Q: The target is large ribosomal subunit protein uL22 from Acetivibrio thermocellus.

Target sequence: MLTKREKKELGIGKDQGKAILRYARISPRKVRIVLDLIKGKDIDEAYAILRYTPKAASSILFKLLKSAEANATNNNGLNRDNLYVAEAYADQGPTLKRILPRARGSADRIRKRTSHITLVVKERS

Starting nanobody sequence: QLQLVESGGGLVQAGGSMRLSCAASRNIGTIRMGWHRQAPGKQRELVAKIGIVYPSYADSVKGRFTISRDNTKNTVYLQMNSLKVEDTAVYYCAAYDFGDRQYYWGQGTQVTVSS

Co-folded model of the target and the binder:
Amino acid sequence: MLTKREKKELGIGKDQGKAILRYARISPRKVRIVLDLIKGKDIDEAYAILRYTPKAASSILFKLLKSAEANATNNNGLNRDNLYVAEAYADQGPTLKRILPRARGSADRIRKRTSHITLVVKERS
Amino acid sequence: QLQLVESGGGLVQAGGSMRLSCAASRNIGTIRMGWHRQAPGKQRELVAKIGIVYPSYADSVKGRFTISRDNTKNTVYLQMNSLKVEDTAVYYCAAYDFGDRQYYWGQGTQVTVSS
């Protein structure tokens, strides 16, 4: 059961399907490269692009696109055959910092960027 | 190039079932596949399609026909249940390749539903 906040965040009751993945373990730059490939595409073509593209972001976005489509069809009653990727963007999430121990009493610091990724699908007019 | 070969058609009594198969000459994992049909004296019409993830159906066959794909065999199936005389037609396998933006068609297989 979705909370009131979750319903608002997902845009339930609107002419769209929205899905958000927060704290994805991939940098915004890397995910944006793949987001740019699918922005504006019909949803079925977007799925094909994601399956065809051998990038880590592709599998993440494939699952997220399925969620956005399900929200469009199941929650908001849109026609799956007319859906396209209307919005596709990534915001910077927290940077995860890791310490790699070294033998001589020092430590390397490793920074791992995260992303908050949003997909919105809509029917074409 | 993509070659499509249909099989499984024939004669069936009304109320019966039949399964059509469409073998593709290469991998179909990124290709939209579908079935169309053409009854005598009518225009070819879409029956079912299966995208990368989801199928869709013409209203006249919803609940009776099921499209599926087996990407490991490069094959698409059309399971036809509760067949009616009006389902009589030549059934064509179709593919749309997003990469070259081309449609490909098989030669068709006859399905005849007797009353």
């Amino acid at each position: 059961m979705l909370t009131k906040r979750e319903k608002k965040e997902l845009g339930i009751g609107k002419d769209q399907g929205k899905a958000i993945l927060r704290y994805a373990r991939i940098s915004p730059r890397k995910v944006r490269i793949v987001l740019d490939l699918i922005k504006g595409k019909d949803i079925d073509e977007a799925y094909a692009i994601l399956r065809y593209t051998p990038k880590a972001a592709s599998s993440i976005l494939f699952k997220l696109l399925k969620s956005a489509e399900a929200n469009a069809t199941n929650n908001n009653g849109l026609n799956r055959d007319n859906l396209y990727v209307a919005e596709a963007y990534a915001d910077q999430g927290p940077t995860l910092k890791r310490i790699l121990p070294r033998a001589r009493g020092s430590a390397d610091r490793i920074r791992k960027r995260t992303s908050h990724i949003t997909l919105v699908v809509k029917e074409r007019s | 190039q993509l070659q499509l070969v249909e099989s499984g058609g024939g004669l069936v009594q009304a109320g019966g079932s039949m399964r059509l198969s469409c073998a593709a000459s290469r991998n179909i994992g990124t290709i939209r596949m579908g079935w169309h049909r053409q009854a005598p004296g009518k225009q070819r019409e879409l029956v079912a399609k299966i995208g990368i993830v989801y199928p869709s159906y013409a209203d006249s066959v919803k609940g009776r026909f099921t499209i599926s794909r087996d990407n490991t065999k490069n094959t698409v199936y059309l399971q036809m249940n509760s067949l009616k005389v009006e389902d009589t037609a030549v059934y064509y396998c179709a593919a749309y390749d997003f990469g070259d933006r081309q449609y490909y068609w098989g030669q068709g297989t006859q399905v005849t539903v007797s009353s």

A: The structures and binding effects described here may be plausible, but they are computed, not measured.

Q: With the nanobody numbered sequentially, is the R32K mutant a stronger or weaker binder than the starting sequence?

A: Slightly weaker, by prediction. Binder R32, in CDR1, forms a salt bridge with target D44, whereas lysine only rests against it. Binder Y54 gains a contact with target K66, but arginine's longer reach probably matters more. R32 stays.

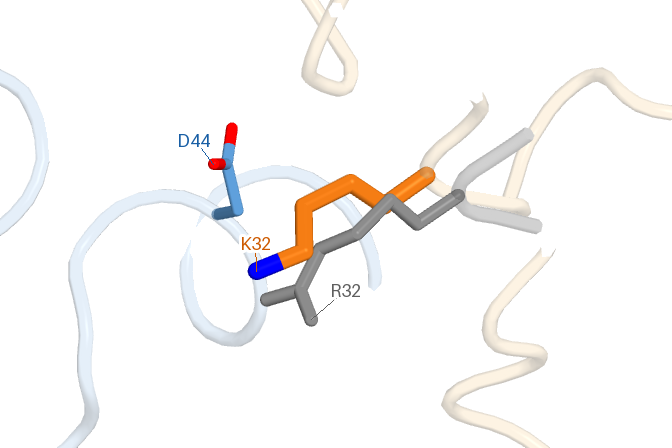
R32K beside target D44, with the old side chain gray, the new one orange and target residues blue. These views use one predicted model apiece and draw its polar contacts as dashes; the discussion ignores those that don't recur across predictions.

Q: Which binds more tightly, the parent sequence or a mutant with G29D, F98L and G99L?

A: The mutant, by a slight predicted margin. In CDR1, D29 keeps glycine's backbone hydrogen bond to target R51. In CDR3, L98 touches target D44 and A48, though here it misses phenylalanine's contact with E45. G99 had no stable partner, while L99 lies against target A48, I49 and Y52. Binder T30 also shifts from target Y52 to A48.

Covering that hydrophobic patch with leucine plausibly helps, but no single mutation can be credited. All three enter the parent sequence.

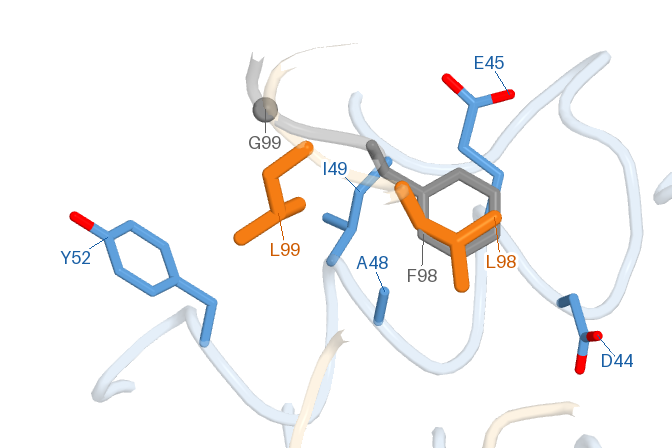
F98L and G99L with target D44, E45, A48, I49 and Y52.

Q: What does T30A do to binding?

A: It impairs predicted binding. Binder T30 sits against target A48 and R51, while alanine only grazes A48 and Y52. Binder N27 and D29 pick up contacts, but binder I52 loses target A48 and F62, and binder L98 loses A48 too. Threonine's extra bulk may help seat the neighboring loops, and it is retained.

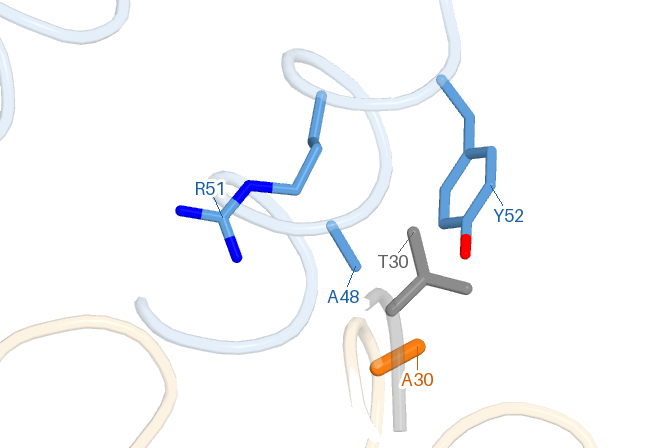
T30A with target A48, R51 and Y52.

Q: My colleague thinks R101K binds more poorly than the parent sequence. Is that true?

A: No, it is predicted to bind more strongly. Both arginine and lysine at this CDR3 position form a salt bridge with target E45, so the contacts do not explain the gain. K101 is carried forward.

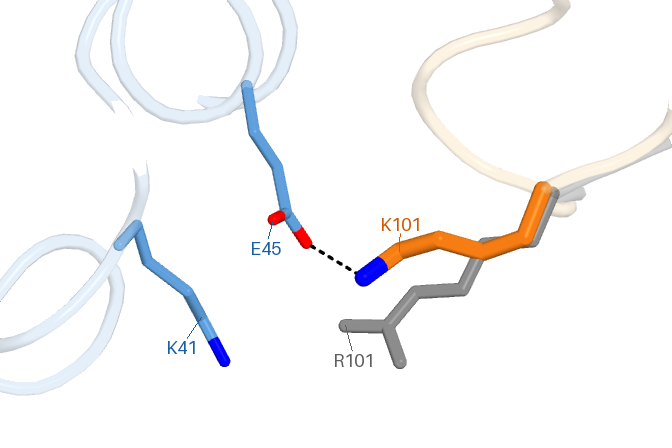
R101K near target K41 and E45.

Q: Tighter or looser binding after V53Y?

A: Far looser, in the prediction. Binder V53, in CDR2, nestles against target Y47, F62 and K66, and the mutant has no reliable bound arrangement. Tyrosine is probably too large for this spot on the target's helices. Valine stays.

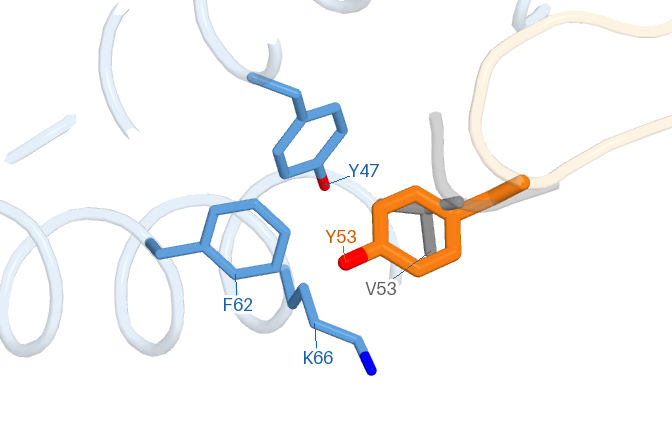
V53Y with target Y47, F62 and K66.

Q: If we make Y54N, do we lose affinity?

A: Yes, predicted affinity falls slightly. Binder Y54, in CDR2, lies against target E69 and R80. Asparagine still touches R80 and hydrogen-bonds to E69, but binder I52 loses its backbone hydrogen bond to target D44. The new bond apparently falls short of replacing that one and the ring's broad surface, so Y54 remains.

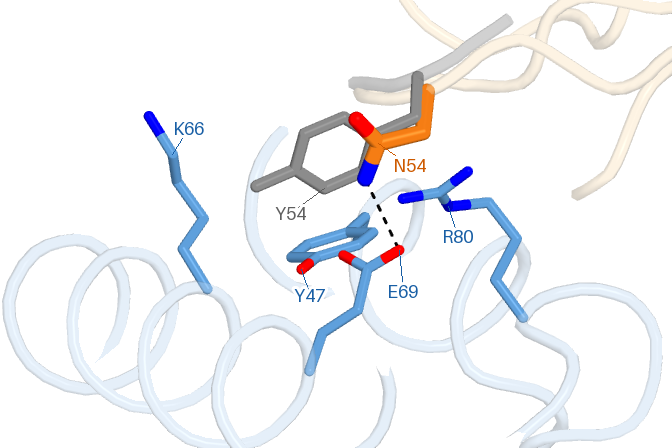
Y54N among target Y47, K66, E69 and R80.

Q: And Y54D: a stronger binder than the parent sequence, or a weaker one?

A: A far weaker one, as modelled. Tyrosine's contacts with target E69 and R80 give way to an uncertain placement of the binder, and the mutation is dropped. Since similarly sized asparagine costs little, the likely problem is a negative charge beside E69.

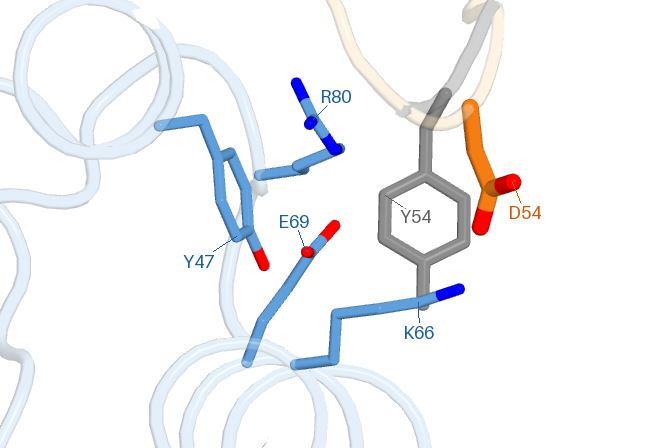
Y54D among target Y47, K66, E69 and R80.

Q: Compare S56H with the parent sequence. Which binds more tightly?

A: The parent sequence is expected to, and it stands. Serine and histidine at this CDR2 position both hydrogen-bond to target D81, and histidine also presses against it. However, binder K49 loses its salt bridge to D81, binder D29 its backbone bond to target R51, and binder V53 its contact with target K66. The larger ring may nudge the binder out of position.

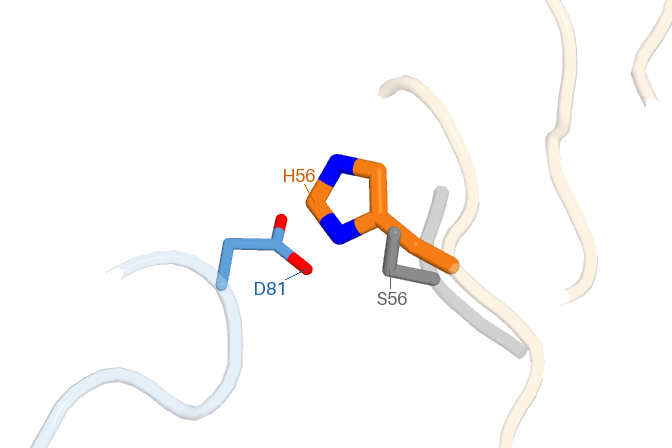
S56H beside target D81.

Q: Explain what T30W, K49H and I52E do together.

A: They greatly impair predicted binding, leaving no trustworthy complex, and none is kept. In the parent sequence, T30 touches target A48 and R51, and K49 pairs with target D81. Binder I52, in CDR2, contacts target Y47, A48, R51 and F62 while its backbone bonds to D44. Burying glutamate there, crowding in tryptophan or weakening the salt bridge could each hurt.

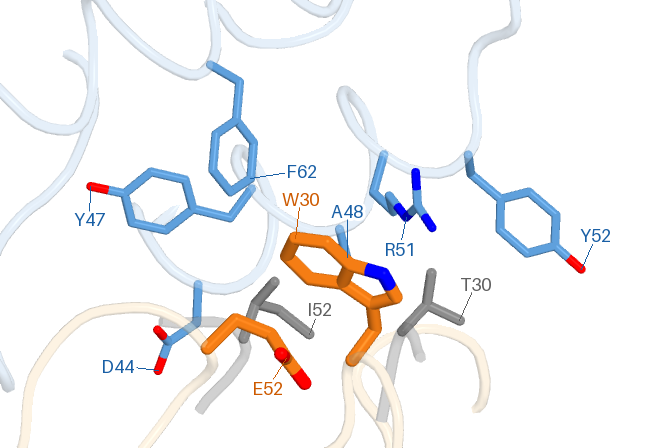
T30W and I52E with target D44, Y47, A48, R51, Y52 and F62.

Q: My colleague expects poorer binding from L98F, D100S and K101G combined. Do you agree?

A: Yes, the prediction is poorer binding. Either residue at binder position 98 touches target D44, E45 and A48, and neither at 100 has a lasting contact. G101 gives up the salt bridge to target E45. Binder R32 and K49 also lose their salt bridges, and D29 its backbone bond. Lost charge pairing is a plausible cause, though the mutations' effects cannot be separated. The parent sequence is unchanged.

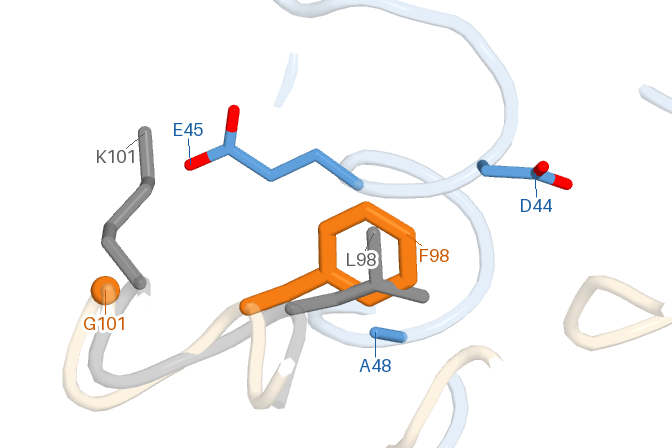
L98F and K101G with target D44, E45 and A48.

Q: Does L99Q make binding tighter or looser?

A: Much looser, by prediction. Binder L99 covers target A48, I49 and Y52, whereas the mutant finds no convincing placement. A polar amide presumably suits this hydrophobic patch poorly. Glycine here did allow a modelled complex in the starting sequence, so lost packing may be only part of the cost. Leucine stays.

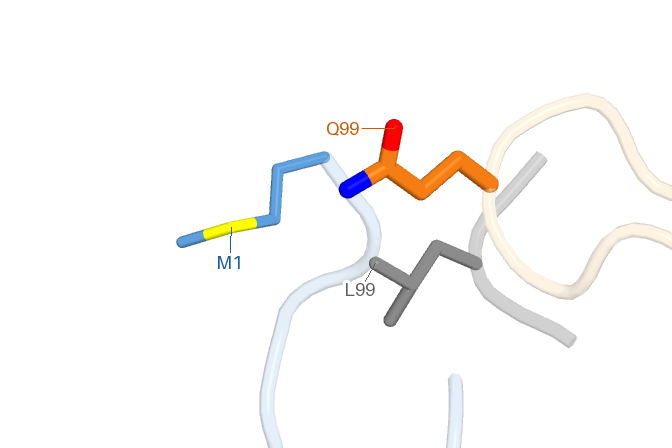
L99Q with target M1, the old binder overlaid on the new pose.

Q: Do we lose affinity with I52L, Y54F and L98F?

A: Yes, computed affinity falls. Binder L52 keeps target Y47, A48 and R51 but loses F62 and the backbone bond to D44. Binder F54 retains tyrosine's contacts and adds a backbone bond to target R80, while F98 touches the same residues as leucine. Binder D29, T30 and R32 lose their respective links to target R51, A48 and D44. Isoleucine's shape may matter, but this mutant does not isolate it. All three are discarded.

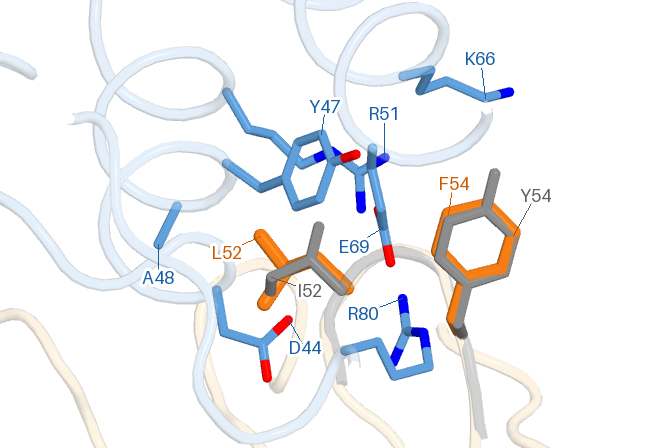
I52L and Y54F with target D44, Y47, A48, R51, E69 and R80.

Q: Which better describes Y103D, stronger or weaker than the parent sequence?

A: Slightly stronger, as predicted. Neither residue at this CDR3 position touches the target consistently, so the contacts offer no explanation. D103 joins the parent sequence.

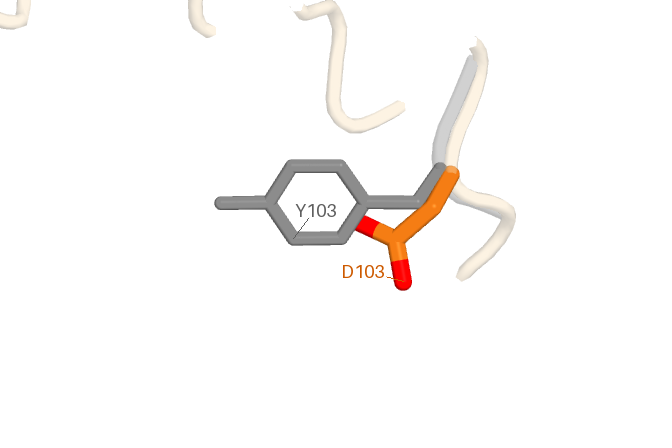
Y103D, with no target residue close enough to draw.

Q: Which binds more tightly, the parent sequence or the mutant with D29Y, I52K and L99W?

A: The parent sequence, by a wide predicted margin, so it is retained. Its D29 backbone bonds to target R51, and its I52 and L99 cover the surface around target A48. The mutant cannot be placed with confidence. A buried lysine or an oversized aromatic ring could be responsible, but their shares are unknown.

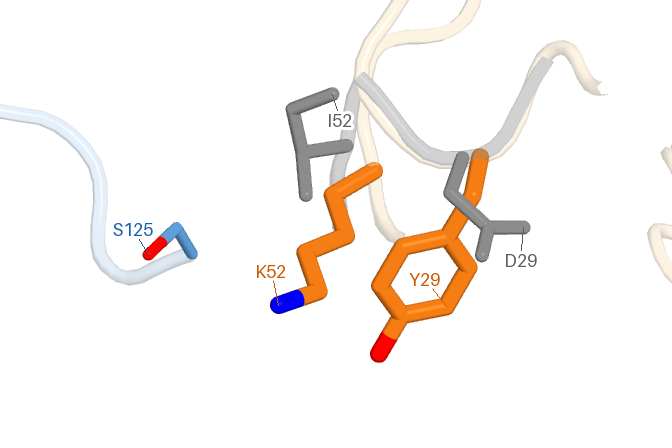
I52K and D29Y with target S125, the old binder overlaid on the new pose.

Q: How does L98K affect binding?

A: It sharply impairs predicted binding. Binder L98 rests against target D44, E45 and A48, and lysine yields no dependable complex. Despite the acidic neighbors, this position seems to need nonpolar packing, which both leucine and phenylalanine supply. L98 stays.

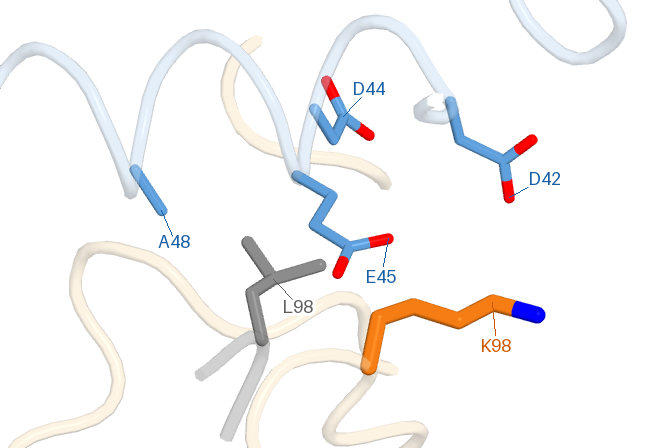
L98K near target D42, D44, E45 and A48.

Q: My colleague suspects that I52M, P55E and S56Y together weaken binding. What is your view?

A: Yes, modelled binding is far weaker. Binder M52 keeps the backbone bond to target D44 and now leans on that residue, but loses F62. Binder E55 lacks proline's faint contact with target R80, and Y56 merely brushes target D81 where serine made a hydrogen bond. Binder Y54 trades target E69 for a hydrogen bond to D81, and binder D29 loses its bond to target R51. CDR2 may be sitting differently, though no one mutation can be blamed. None is adopted.

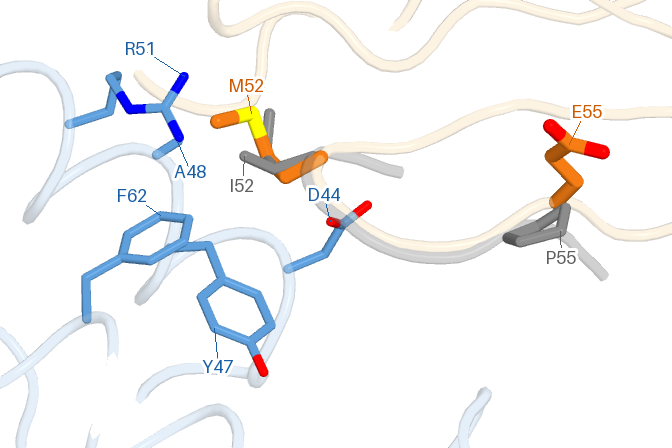
I52M and P55E with target D44, Y47, A48, R51 and F62.

Q: Which design is best overall?

A: The one carrying G29D, F98L, G99L, R101K and Y103D. It is predicted to bind far better than the starting nanobody, with moderate confidence in its interface.

Final sequence: QLQLVESGGGLVQAGGSMRLSCAASRNIDTIRMGWHRQAPGKQRELVAKIGIVYPSYADSVKGRFTISRDNTKNTVYLQMNSLKVEDTAVYYCAAYDLLDKQDYWGQGTQVTVSS

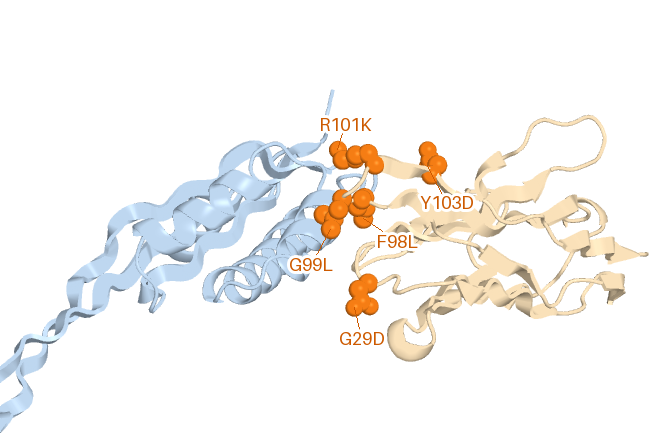
The whole final complex, with the target pale blue, the binder pale orange and side chains that differ from the start as orange spheres.

Q: What does this target want from a binder?

A: The predictions favor medium-sized hydrophobic side chains on its helical face: binder I52 and V53 against target Y47 and F62, L98 beside target A48, and L99 over target A48, I49 and Y52.

Around that core, they favor salt bridges from binder R32 and K101 to target D44 and E45, and backbone hydrogen bonds from binder positions 29 and 52 to target R51 and D44. They also prefer threonine at binder position 30, tyrosine at 54 against target E69 and R80, and a small serine at 56 bonding to target D81.

On the binder, they argue against extra bulk at 53 or 56, alanine at 30, negative charge at 54, lysine at 98 and glutamine at 99. A new local contact is no sure gain when others across the interface are lost.